User: The target is a J domain-containing protein from Gammaproteobacteria.

Target sequence: MKWRNISSTYKDRIAELSKQLDRDPFSVLGVNASASDEEIRLAYRKRVRAYHPDKQDEFVRLHAQEVVKIVNTAYERICRIRGM

Starting nanobody, numbered sequentially: QVQLQESGGGLVQAGGSLRLSCAASERTSSIMFMGWFRQGPGKEREFAAAIDLVYGFTYYADSVKGRFTISRDNDKNTVYLQMNSLKPDDTAVYYCAASRLVTLGRLRNPDGYDYWGQGTQVTVSS

A model of the two together, with the target as the first chain:
Amino acid sequence: MKWRNISSTYKDRIAELSKQLDRDPFSVLGVNASASDEEIRLAYRKRVRAYHPDKQDEFVRLHAQEVVKIVNTAYERICRIRGM
Amino acid sequence: QVQLQESGGGLVQAGGSLRLSCAASERTSSIMFMGWFRQGPGKEREFAAAIDLVYGFTYYADSVKGRFTISRDNDKNTVYLQMNSLKPDDTAVYYCAASRLVTLGRLRNPDGYDYWGQGTQVTVSS
Repeated sequence: MKWRNISSTYKDRIAELSKQLDRDPFSVLGVNASASDEEIRLAYRKRVRAYHPDKQDEFVRLHAQEVVKIVNTAYERICRIRGM
Repeated sequence: QVQLQESGGGLVQAGGSLRLSCAASERTSSIMFMGWFRQGPGKEREFAAAIDLVYGFTYYADSVKGRFTISRDNDKNTVYLQMNSLKPDDTAVYYCAASRLVTLGRLRNPDGYDYWGQGTQVTVSS
């Protein structure tokens, strides 16, 4: 089973990313809090594009979905903070 | 332009270990992924490992998984490849690569990388 063979380090890194989201949603997008609205939108699109799953690879698809959920949440929080 | 410089290659007996380093120039803020590719004698360049520089996710070729570990030192703009349990089949020139815009689905494809080092030779003797 593919998901049974996902290493514990993958789950640990998802947990770390979730903690990073709670501390600093800007850092989840790889920007600082002083970034312009345009820079934030670009960083968000870049991350979502990078983690857009390949249709043919189930592990990559599931991994990407988990990451994108966190990235989307980071962006939504920033939008509320900045009035975007 | 980002410049990448590999180091740490050499000659090692089978079963031994080596640690490769790849230092990037100061302009690494636009880079999303860094990785290692290798090219053995008479073979095509193949993916070995990559790391997402922000989230820390690591990705490995099946042939090296469990033996190789990629990591990054954020303060030094450097990625490392710790290679344990080396086999003669690991003999290759190892290339560091960096990508600004690779998608995860193309991470294993050399065409996804914008910057390349000159390579460092690793030779594993039996």

All structures and binding effects here are computed estimates, untested by experiment.

Does F33L+L104N improve binding to the target?

Expert: No, it is a large predicted regression. In the parent, the best design so far, F33 in CDR1 and L104 in CDR3 both rest against target Y51. L104 also touches target V60 and forms a backbone hydrogen bond with target A50. The variant has no reliable pose, perhaps because a smaller residue at 33 and a polar one at 104 cover this patch poorly.

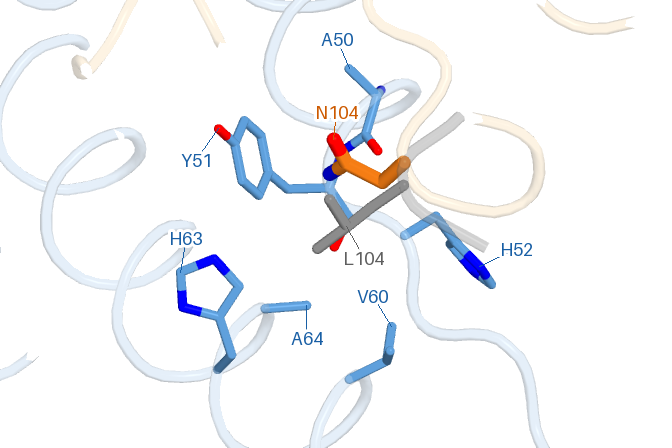
L104N overlaid on the parent's pose near target A50, Y51 and V60, with the old side chain gray, the new one orange and target residues blue. Each close-up shows one of several predicted models, with close polar atoms joined by dashes; the text goes by what most predictions agree on, which may be fewer bonds.

User: Is T103V+L104Y predicted to improve on the parent?

Expert: No, it is a predicted step backward. Binder T103 lies against target R49, and valine removes its hydroxyl, while tyrosine adds bulk at 104. The model cannot place this variant with confidence, and either substitution could be responsible.

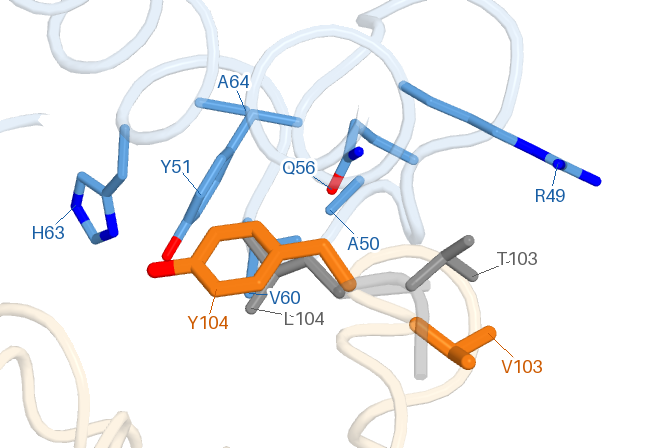
T103V+L104Y near target R49, A50, Y51 and V60.

User: Gain, loss or no change from Y55F+L104F?

Expert: A large predicted loss. Y55 in CDR2 nestles among target L17, V28, R47, Y51, V67 and V71, and hydrogen-bonds to the V28 backbone. Phenylalanine cannot make that bond, and a ring at 104 may fit badly. With no dependable pose, the cause stays open.

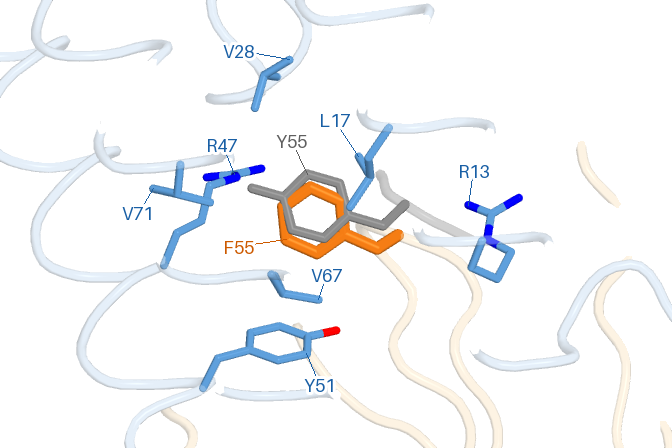
Y55F among target L17, V28, Y51 and V67.

User: Does Y59W+R100K+L104Y weaken or strengthen the association?

Expert: It is predicted to weaken it, and the pose shifts. Binder position 59 trades its hydrogen bond and packing with target H63 for contact with target F59, while position 100 still only grazes target K46. Y104 meets target R49 in place of A50, Y51 and V60. The salt bridge from binder D52 to target R47 also disappears. The larger rings may be displacing the binder.

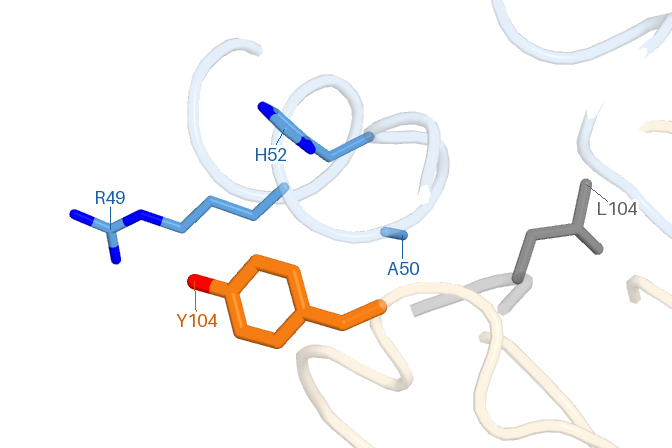
L104Y near target R49, A50 and H52, with the parent overlaid on the new pose.

User: How does F33N change affinity?

Expert: It probably lowers it sharply, and no credible pose remains. This lone substitution suggests that a small polar amide cannot replace the binder's aromatic ring against target Y51.

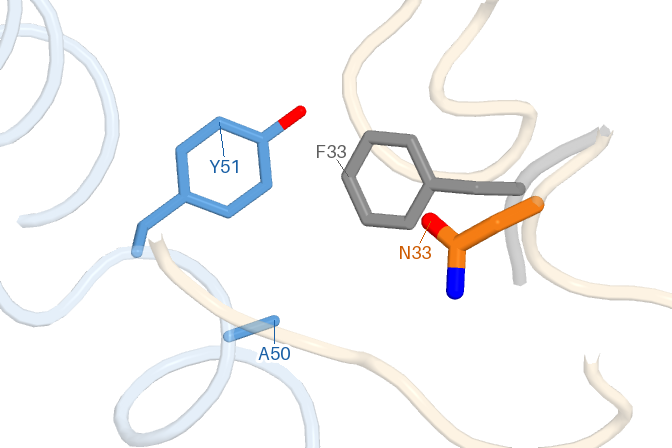
F33N overlaid on the parent's pose beside target A50 and Y51.

User: Is M32L+V54D+Y55T an improvement?

Expert: No, the prediction is a large regression, without a trustworthy pose. In the parent, M32 lies along target K46, R47 and A50, and V54 touches R47. A short threonine might leave the hydrophobic pocket around binder position 55 underfilled, though the three effects cannot be separated.

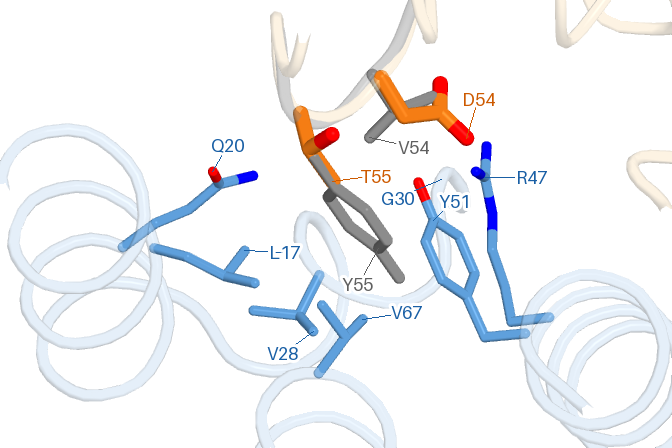
V54D+Y55T overlaid on the parent's pose near target L17, V28, G30 and R47.

User: Would F33W+Y55F+F57Y be expected to beat the parent?

Expert: No, it is predicted to fall far behind. F57 in CDR2 sits against target Y10, R13, I14, H63 and V67. All three binder positions stay aromatic, yet the pose becomes uncertain, so keeping a ring seems insufficient when size or hydroxyl groups change.

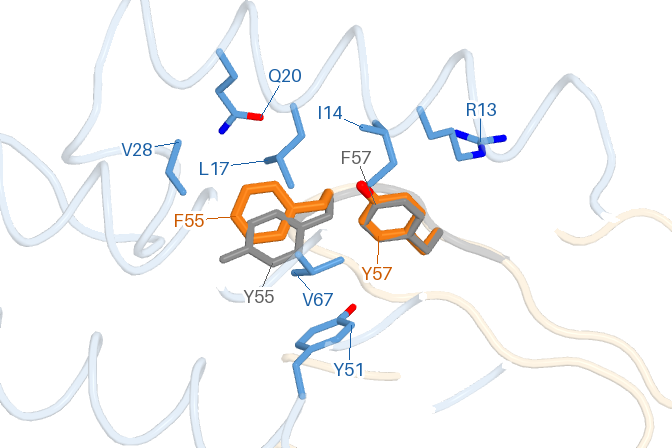
Y55F+F57Y overlaid on the parent's pose near target R13, I14, L17 and V28.

User: Gain, loss or no change from F57E+T58Q+L104M?

Expert: A large computed loss, with no settled pose. Binder T58 has no steady target contact, whereas F57 and L104 both cover nonpolar surface. Placing a charge beside target I14 and V67 is a plausible cost, but it is not isolated here.

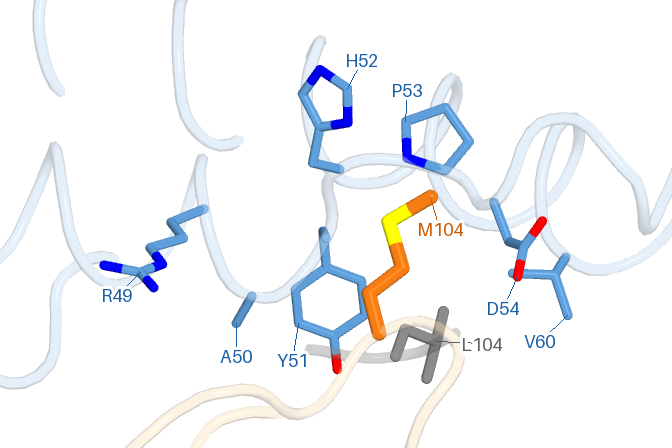
L104M overlaid on the parent's pose near target A50, Y51 and V60.

User: Does F57D weaken or strengthen the association?

Expert: It weakens it greatly in the prediction, leaving no convincing pose. Although target R13 is nearby, aspartate probably cannot make up for the ring's packing against target Y10, I14 and V67, and burying its charge would be costly.

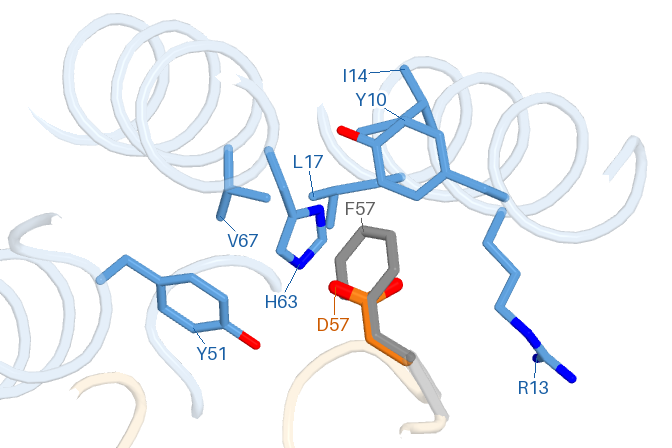
F57D overlaid on the parent's pose among target Y10, R13, I14 and V67.

User: How does Y55M change affinity?

Expert: It probably raises it, and this variant becomes the parent. M55 keeps contact with target L17, R47, V67 and V71 but gives up Y51 and V28, including the hydrogen bond. Binder V54 now reaches target G30, and binder L101 reaches target R49. A flexible hydrophobic chain may fit this pocket more easily than a ring, and the hydrogen bond appears dispensable.

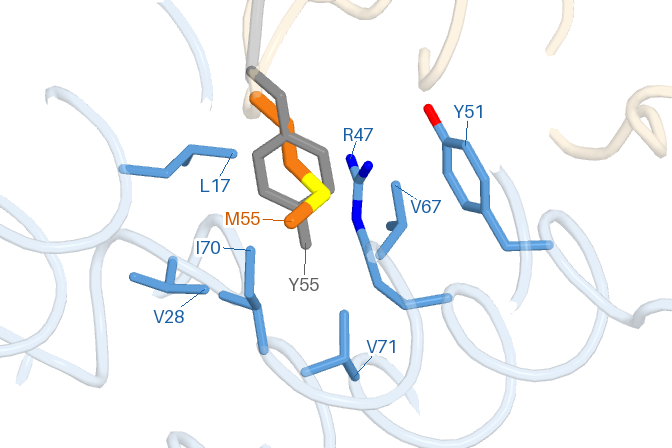
Y55M among target L17, R47, V67 and V71.

User: Does F57M+G105S improve binding?

Expert: Yes, it is a predicted improvement, and both substitutions carry forward. M57 retains the ring's contacts with target Y10, R13, I14, L17 and V67, dropping H63. In CDR3, S105 brushes target D57 and V60, where glycine had no steady contact.

Elsewhere, binder M55, Y59 and T103 gain target V28, F59 and A50, respectively, while a few contacts go, including the hydrogen bond from binder S30 to target K46. Methionine may again mold well to nonpolar surface, but serine could contribute too.

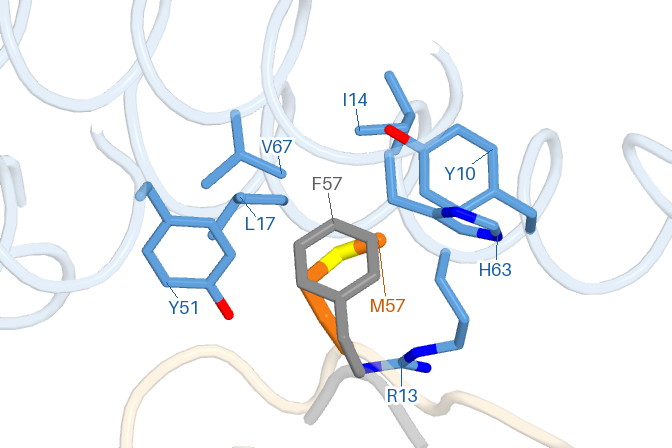
F57M among target Y10, R13, I14, L17 and V67.

User: Is S105M+R108I predicted to improve on the parent?

Expert: No, it is a predicted step backward. Binder R108 has a salt bridge with target D57 and touches target F59, whereas I108 meets the target's N-terminal M1, K2, W3 and I6. M105 also engages target W3, through packing and a backbone hydrogen bond. Meanwhile, binder L104 loses target H63 and A64. The new contacts with the chain's end apparently fail to repay those losses.

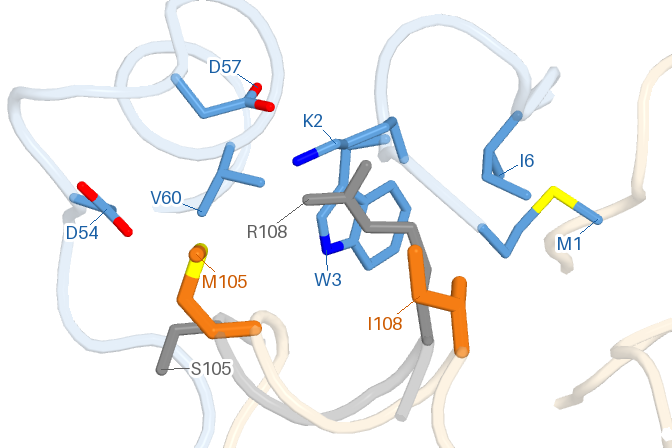
S105M+R108I near target M1, K2, W3, I6 and D57.

User: Gain, loss or no change from D52Y+G56R+L101Y?

Expert: A large predicted loss, with the binder's placement unresolved. In CDR2, D52 forms a salt bridge with target R47 and a hydrogen bond with target Y51, while G56 bonds through its backbone to target R13. Binder L101 only skims target K46 and R49. Removing an acid and adding arginine probably suits this basic surface poorly, and all three substitutions add bulk.

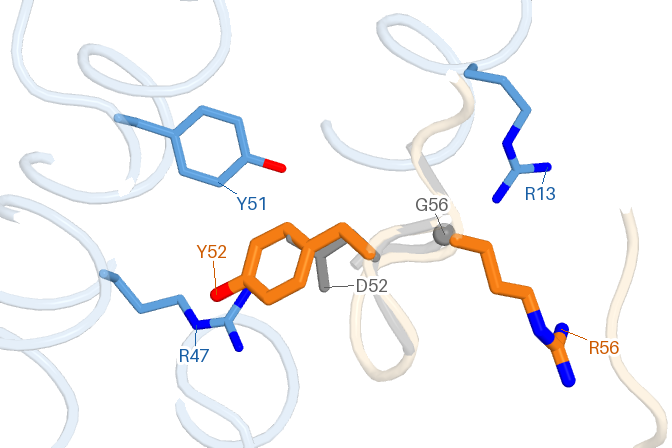
D52Y+G56R overlaid on the parent's pose near target R13, R47 and Y51.

User: Does V54D+Y113W weaken or strengthen the association?

Expert: It is predicted to strengthen it, giving a new parent. Binder D54 keeps valine's contact with target G30, turns its contact with target R47 into a salt bridge, and adds a backbone hydrogen bond with target Q20. Binder R100 and L101 engage target K46, though M55 loses R47. Neither residue at binder position 113 steadily touches the target, so charge pairing is the likelier explanation, although it is not isolated.

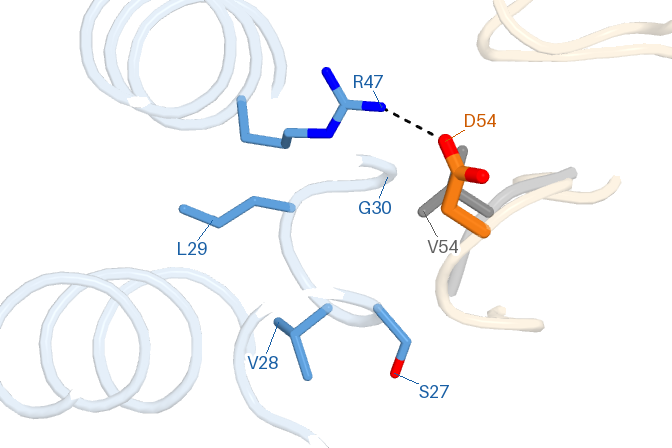
V54D near target V28, G30 and R47.

User: How does M32L+V102A change affinity?

Expert: It probably lowers it substantially. The parent's M32 spans target K46, R47 and A50, and its V102 lightly touches A50. Shortening both might leave a gap there, but no pose is reliable enough to show it.

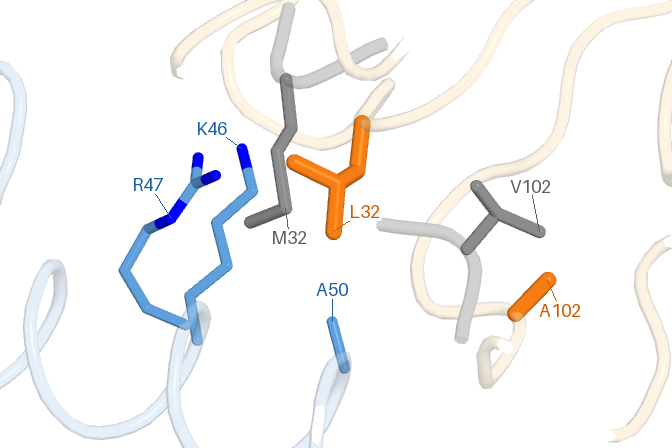
M32L+V102A near target K46, R47 and A50.

User: Is R100K+V102A an improvement?

Expert: No, it is a predicted regression. K100 preserves the backbone hydrogen bond with target K46, and A102 still grazes target A50, so the local contacts explain little. Binder T103 loses target R49 and binder L107 loses target F59, hinting that CDR3 sits differently.

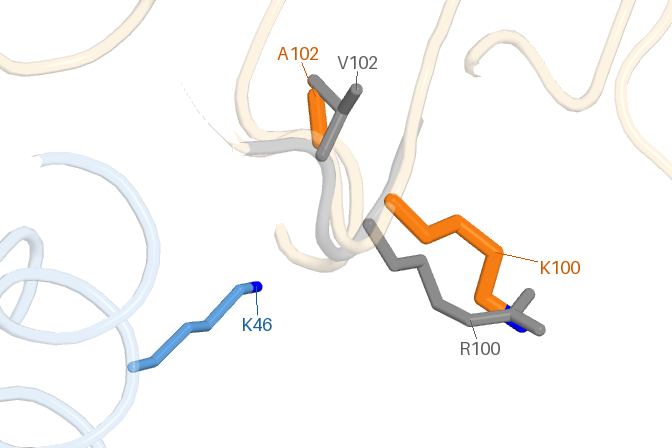
R100K+V102A near target K46.

User: Would F33M+L104T be expected to beat the parent?

Expert: No, it is a large predicted step backward, with no clear pose. Binder F33 and L104 both cover target Y51, and L104 also bonds to the target's A50 backbone and reaches H63 and A64. Losing the ring and shortening the leucine probably leaves this surface poorly covered.

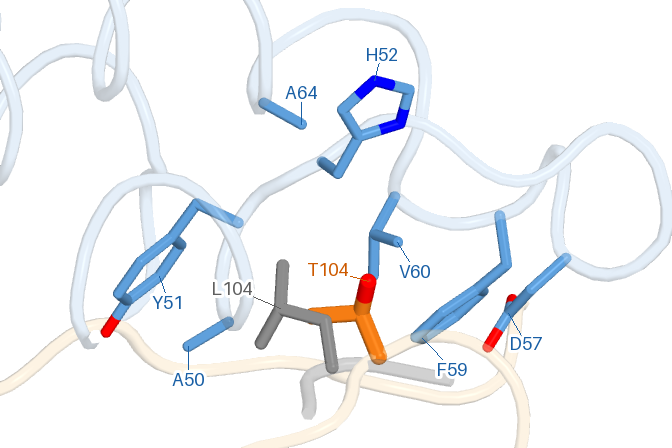
L104T overlaid on the parent's pose near target A50, Y51, V60 and A64.

User: Gain, loss or no change from M32L+L53V+V102L?

Expert: A predicted gain, and all three are kept. L32 holds target K46 and R47 but releases A50, which L102 touches as lightly as valine did. Binder position 53 still has no steady target contact, and binder L104 gains target F59. These small changes do not clearly explain the result. Since M32L fares badly alongside V102A, its effect may depend on the bulk at 102.

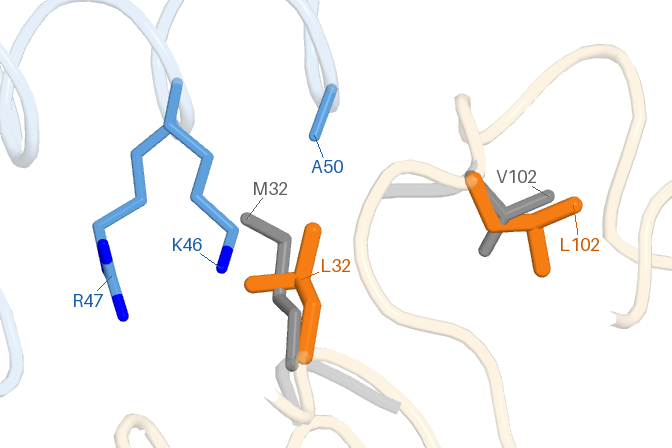
M32L+V102L near target K46, R47 and A50.

User: Which design is best overall, and what does this target want from a binder?

Expert: The best combines M32L+L53V+V54D+Y55M+F57M+V102L+G105S+Y113W. It has a confidently modeled interface and is predicted to bind far better than the start.

Final sequence: QVQLQESGGGLVQAGGSLRLSCAASERTSSILFMGWFRQGPGKEREFAAAIDVDMGMTYYADSVKGRFTISRDNDKNTVYLQMNSLKPDDTAVYYCAASRLLTLSRLRNPDGWDYWGQGTQVTVSS

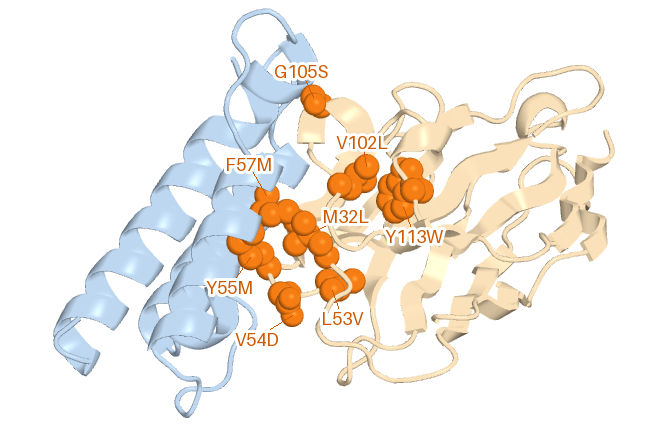
The final complex, with the target pale blue, the binder pale orange and side chains that differ from the start as orange spheres.

The predictions favor flexible hydrophobic side chains in CDR2: methionine at binder position 55 against target L17, V28, V67 and V71, and at 57 against target Y10, I14 and L17. Next to them, they favor binder D54 pairing with target R47 and binder D52 hydrogen-bonding to target Y51.

They also favor keeping binder F33 and L104 against target Y51, with L104 bonding to the target's A50 backbone and reaching F59, V60, H63 and A64. Every variant replacing either fares worse, though L104 is never changed alone.

The clearest things to avoid are a small polar residue at binder position 33 and an acid at 57. With less certainty, since they come only in combinations, the predictions also disfavor alanine at 102, added bulk at 52 and 56, and trading R108 for hydrophobic contact with the target's N-terminus.